Q: The target is a DUF2441 domain-containing protein from Rhizobiaceae: MPLYHLAMFPLREGSIIEPGNFGRMLHLYKYATDNGWMVARELAFEMARLRVAPEAPSRLKACYALGSLEEARRYQDTNARFNVMIEVELSEPDAPQHWGYMQHFDGFVQQEFMPAVSIRADAYWSGVGTGDRELVTASGLRVLRMVS

The starting design is a 94-residue minibinder: SLRDEFERIAEELIKSGKFSDEEKKKYIKELRKIIRKLEGDKNPSEEERQSLIQELSRLIEILENSESDDAESYMQANQILNNISSLFKKIEKQ

How does it sit on the target?

A: The structures and binding outcomes here are all computer predictions, not measurements. Binder helix 4 lies along target M8, M25, L28 and the stretch from D77 to N83. Helix 1 meets the target loop bearing R81 and F82, while helix 3 reaches target D34.

Q: In N78->T + Q79->E + N82->Q + K89->Q, the original residues touch target M8, M25, the A80–N83 loop and D77, respectively. Is predicted binding diminished?

A: Yes, greatly, and no reliable pose emerges. The longer glutamine may spoil binder N82's hydrogen bonds to the loop, though no substitution is isolated. The starting design remains the parent.

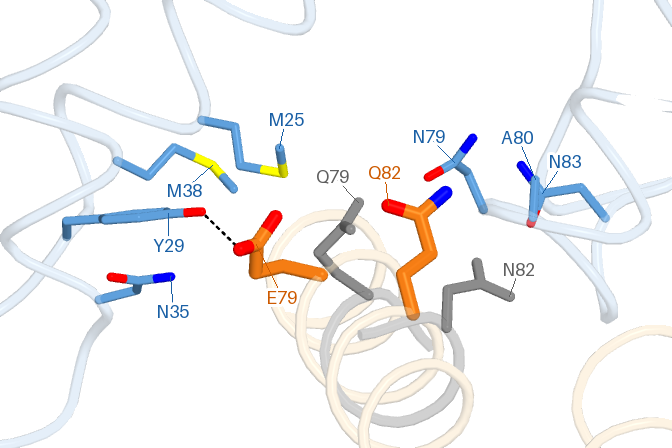
N82->Q and Q79->E near target M25, A80 and N83, with old side chains gray, new ones orange and target residues blue. These views use one predicted model apiece and draw its polar contacts as dashes; the text goes by what most predictions agree on, which may be fewer bonds.

Q: Binder F6 rests against target F82, and binder S86 hydrogen-bonds to target T78's backbone. Does F6->L + S86->A hold on as well as the parent?

A: No, it is predicted to hold less well, and its placement is uncertain. Leucine offers less surface and alanine lacks the hydroxyl, so either could contribute.

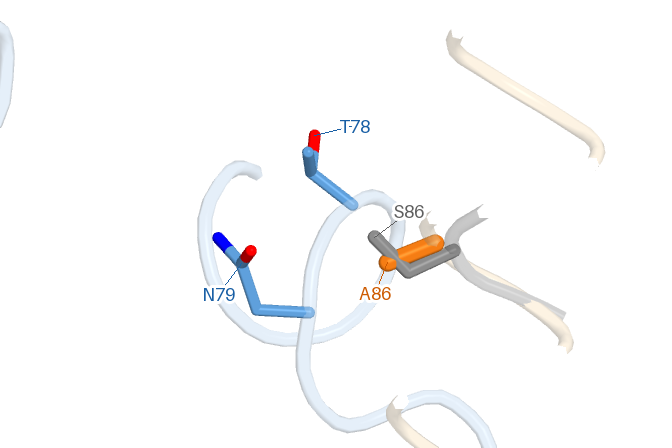
S86->A beside target T78 and N79.

Q: F6->V + R58->K alters that same phenylalanine and the arginine salt-bridged to target D34. Is it predicted to strengthen or weaken binding?

A: To weaken it, with no dependable pose. Valine may fall short of target F82, and lysine keeps the charge but lacks arginine's broad hydrogen-bonding tip.

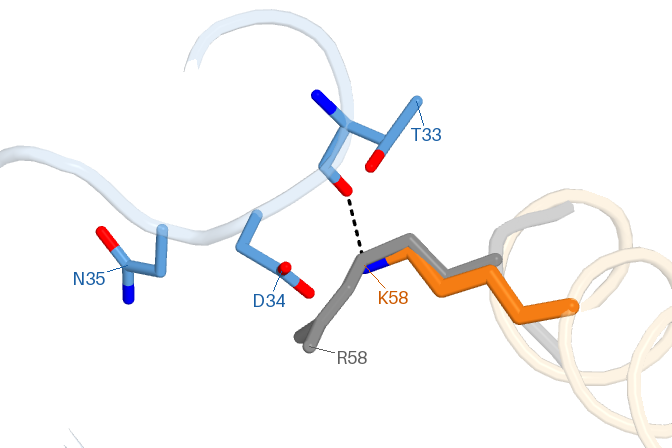
R58->K beside target T33, D34 and N35.

Q: Imagine E72->Y + S86->N, replacing residues that contact target L28 and T78. How would affinity compare?

A: Predicted affinity is lower. Both side chains grow and may fit poorly, but the pose is too uncertain to tell.

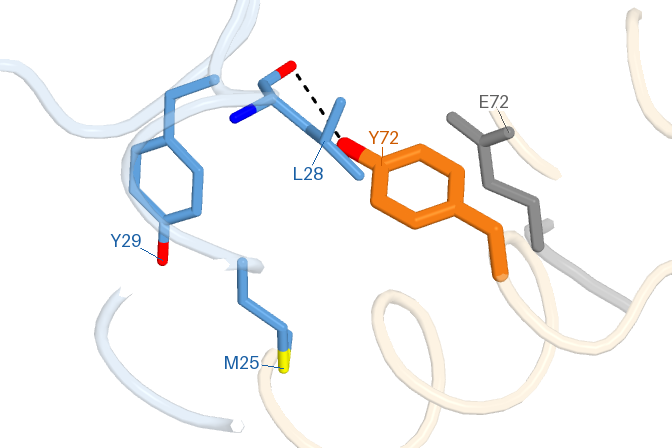
E72->Y near target M25, L28 and Y29.

Q: Binder E11 forms a salt bridge with target R81, and binder L81 touches target F82. Does E11->Y + L81->F diminish binding?

A: Yes, modelled binding falls. Both new rings meet target F82, as does binder E7, but the salt bridge from position 11 disappears. Extra aromatic bulk may suit this patch poorly.

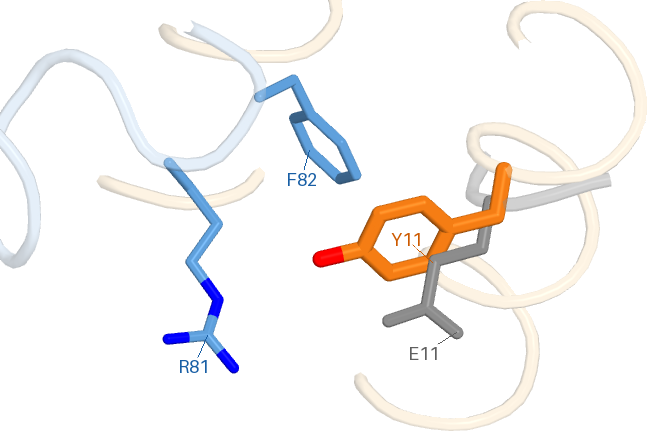
E11->Y beside target R81 and F82.

Q: Binder K90 only grazes target G107, and binder Q94 has no lasting contact. Does K90->V + Q94->M hold on equally well?

A: No, its predicted hold is weaker. Neither new residue settles against the target, so the contacts leave this unexplained.

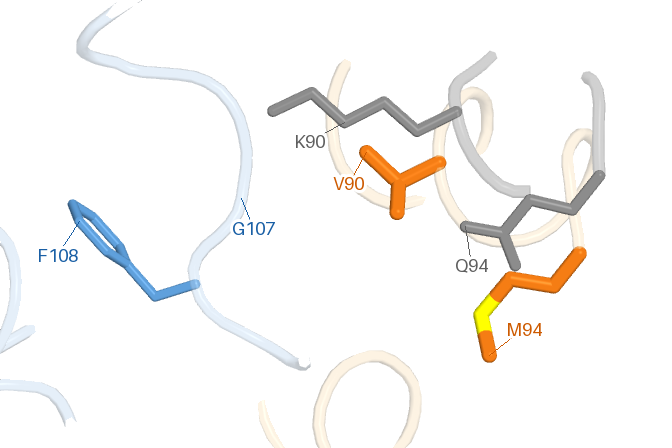
K90->V and Q94->M, with target G107 and F108.

Q: Binder G17 makes no regular contact, while binder Q76 brushes target L28. Should G17->Q + Q76->R strengthen or weaken binding?

A: It is predicted to strengthen it, and this mutant becomes the parent. R76 lies against target K30 despite their like charges and forms a salt bridge with target D34. That pairing plausibly helps, though Q17, still off the interface, could contribute indirectly.

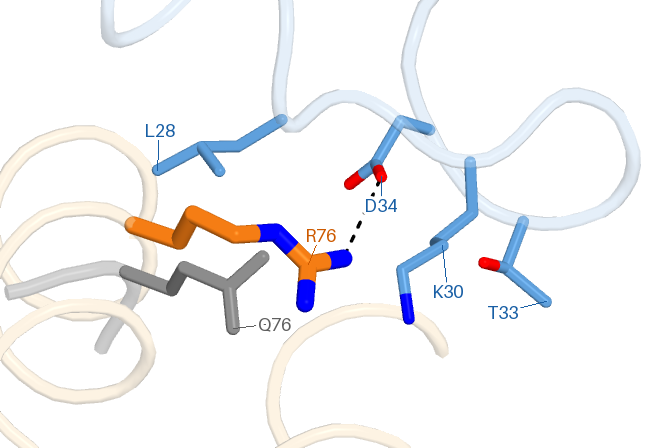
Q76->R among target L28, K30, T33 and D34.

Q: Consider E7->W + S51->L + E61->D + L81->K. The old residues meet target R81, Q110 (faintly), T33 and F82, respectively. How would affinity compare?

A: Computed affinity is roughly unchanged, so the parent stays. W7 trades a salt bridge for contact with target R81 and F82, and binder K81 still touches that phenylalanine. Binder L51 and D61 have no stable partner. Gains and losses may cancel.

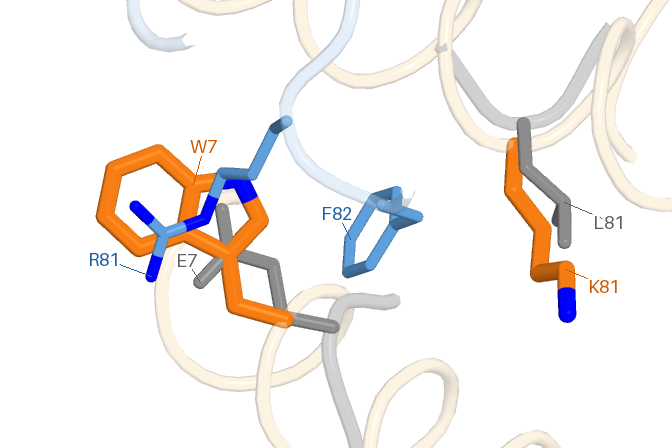
E7->W and L81->K around target R81 and F82.

Q: Binder E72 touches target L28, while binder N78 touches target M8 and hydrogen-bonds to target N83. Is binding diminished in E72->D + N78->F?

A: No, predicted binding is enhanced, and both substitutions carry forward. D72 keeps its contact, while F78 nestles against target M8, F82 and N83. The ring probably suits this largely nonpolar patch, although its effect isn't separated from D72's.

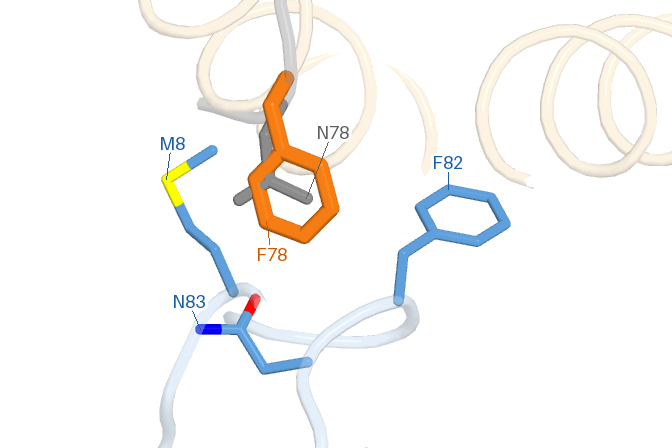
N78->F beside target M8, F82 and N83.

Q: E11->W + R58->I + D72->V + F78->Q replaces that ring, salt-bridge partners of target R81 and D34, and a neighbor of target L28. Does it hold on as well?

A: No, it is expected to hold less well. W11 meets target F82, I58 stays against target D34, and V72 against target L28, but both salt bridges go. Q78 hydrogen-bonds to target N83 and the backbone of M8 and F82, apparently too little to offset the losses.

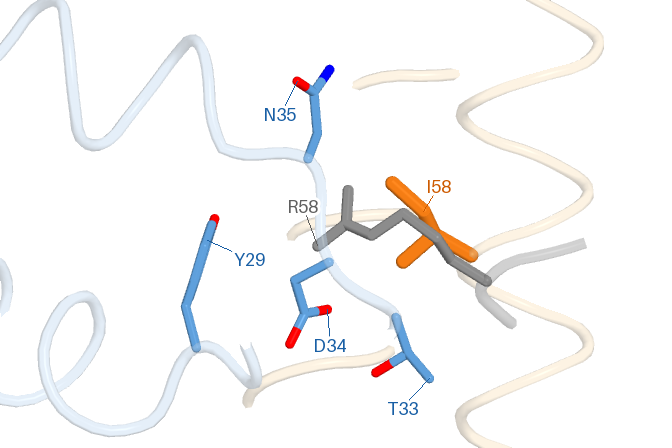
R58->I near target Y29, T33, D34 and N35.

Q: F78->Y + K89->E changes the same ring and the lysine paired with target D77. Is the prediction stronger or weaker binding?

A: Far weaker. Of the ring's partners, Y78 retains only target M8, and E89 scarcely reaches target D77. An awkwardly placed hydroxyl and repulsion between the acids could both cost binding.

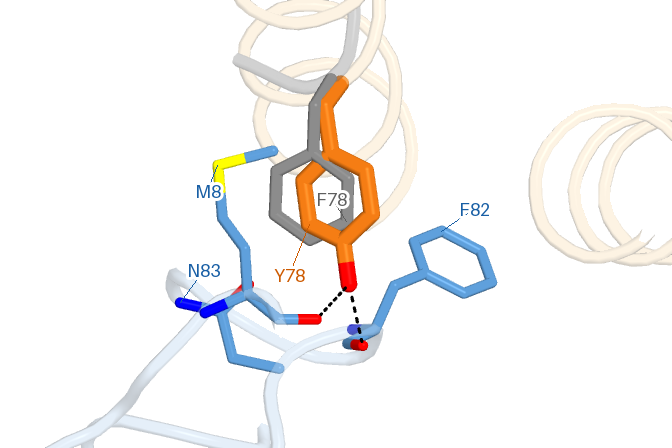
F78->Y beside target M8, F82 and N83.

Q: Binder E55 has no persistent contact, whereas binder N82 hydrogen-bonds to target N83 and the backbone of target R81 and F82. How would E55->H + N82->D compare?

A: Its predicted affinity is much lower, with no trustworthy pose. Aspartate cannot donate hydrogen bonds as asparagine does and may bury a charge, though H55 cannot be excluded as a cause.

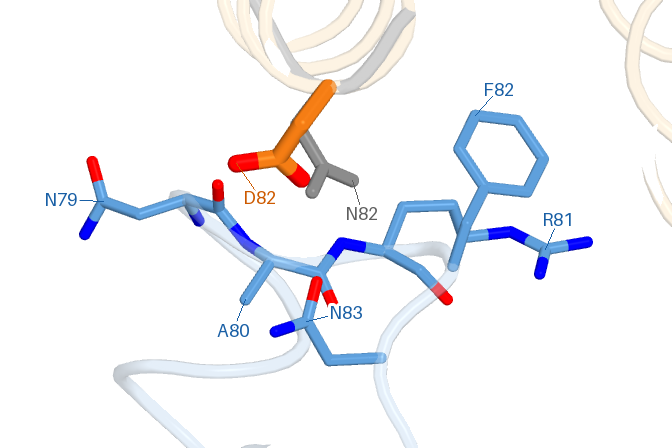
N82->D laid onto the parent's pose, near target R81, F82 and N83.

Q: In E11->R + S57->R + E61->T + K89->L, binder E11 and K89 pair with target R81 and D77, binder E61 touches target T33, and the serine is unengaged. Is binding diminished?

A: No, it is predicted to improve, making this the parent. L89 leans on target T78, and R11 on target F82 despite the positive target R81 nearby. T61 keeps its contact and R57 makes none. New packing may outweigh the lost salt bridges, but no single substitution earns the credit.

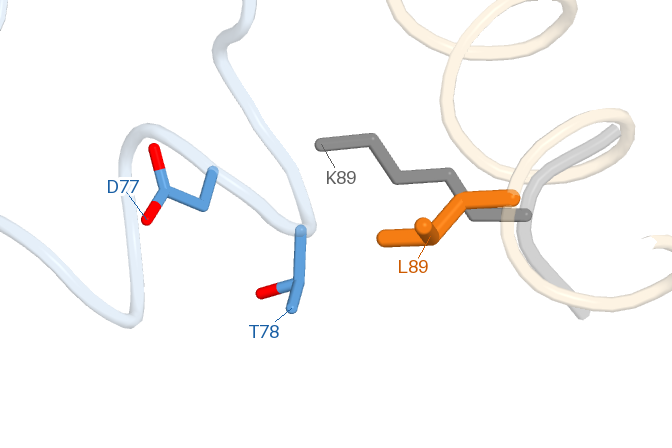
K89->L beside target D77 and T78.

Q: Binder E47 hydrogen-bonds to target Q110, and binder F78 still meets target M8, F82 and N83. Does E47->K + F78->Y hold on as well?

A: No, its modelled hold is far weaker. K47 touches target Q110 without the hydrogen bond. Y78 bonds to the backbone of target M8 and F82, while binder R58 loses target T33 and D34. Accommodating the hydroxyl may shift the binder, though K47 could also be responsible.

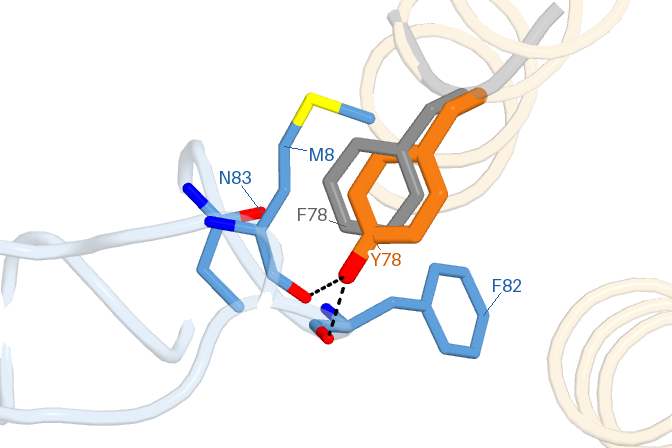
F78->Y with target M8, F82 and N83.

Q: R11->L + R76->Y + F78->L + I80->V replaces residues contacting, in order, target F82, L28–K30 and D34, the M8 patch, and marginally D34. Should binding strengthen or weaken?

A: It is predicted to weaken. L11 keeps target F82, but Y76 touches only target Y29, L78 loses target N83, and V80 is disengaged. Binder R58 also leaves target T33 and D34. The lost salt bridge to D34 and thinner packing probably contribute.

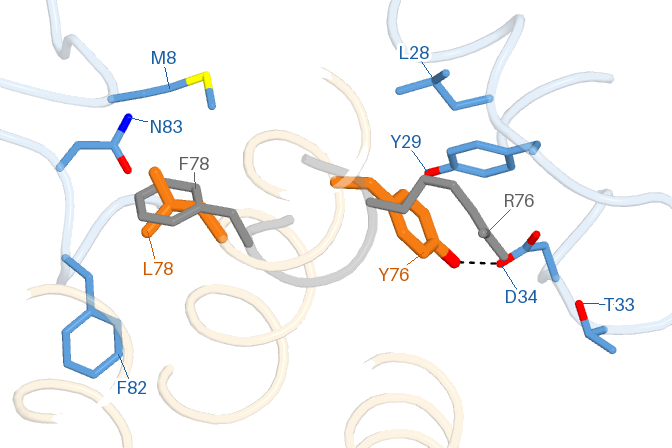
R76->Y and F78->L near target M8, Y29, D34 and F82.

Q: Picture E7->R + A10->L + R58->I + D72->N, at positions touching target R81, F82, T33–N35 and L28, respectively. How would affinity compare?

A: Expected affinity is much lower, and the placement is unresolved. Binder R7 might repel target R81, and L10 might crowd target F82, while I58 lacks arginine's hydrogen-bonding group.

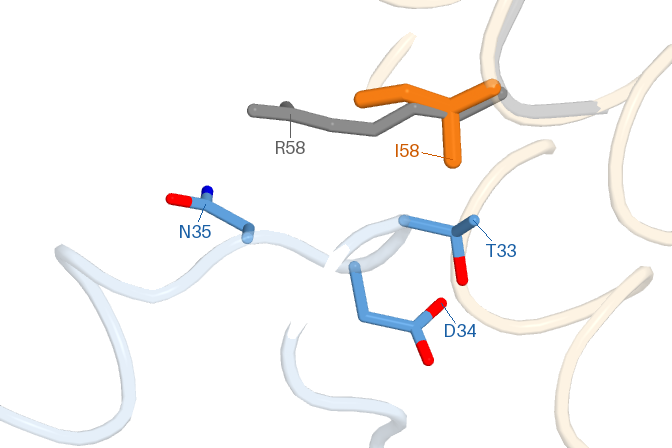
R58->I laid onto the parent's pose, beside target T33, D34 and N35.

Q: Which design comes out best?

A: The one carrying E11->R + G17->Q + S57->R + E61->T + E72->D + Q76->R + N78->F + K89->L. It is predicted to bind far better than the start, with a confidently modelled interface: SLRDEFERIARELIKSQKFSDEEKKKYIKELRKIIRKLEGDKNPSEEERQSLIQELRRLITILENSESDDADSYMRAFQILNNISSLFLKIEKQ

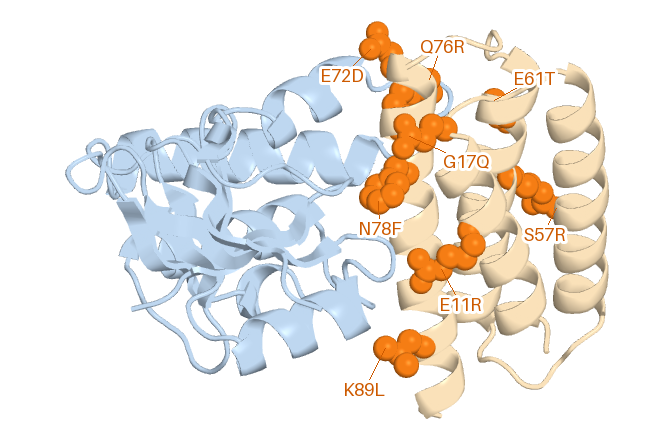
The final complex, target pale blue and binder pale orange, with side chains that differ from the start as orange spheres.

Q: What does this target want from a binder?

A: The predictions favor an interface carried by binder helix 4: phenylalanine at 78 against target M8 and F82, asparagine at 82 bonding to the target loop, arginine at 76 reaching target D34, and serine at 86 and leucine at 89 beside target T78. Binder F6, A10, I14 and L81 give target F82 a nonpolar surround, while binder E7, E47 and R58 supply polar contacts.

They disfavor mutants with tyrosine or smaller residues at binder position 78, replacements for binder N82 or R58, smaller residues at 6, or an acid facing target D77. Because every mutant combines substitutions, these preferences remain inferences.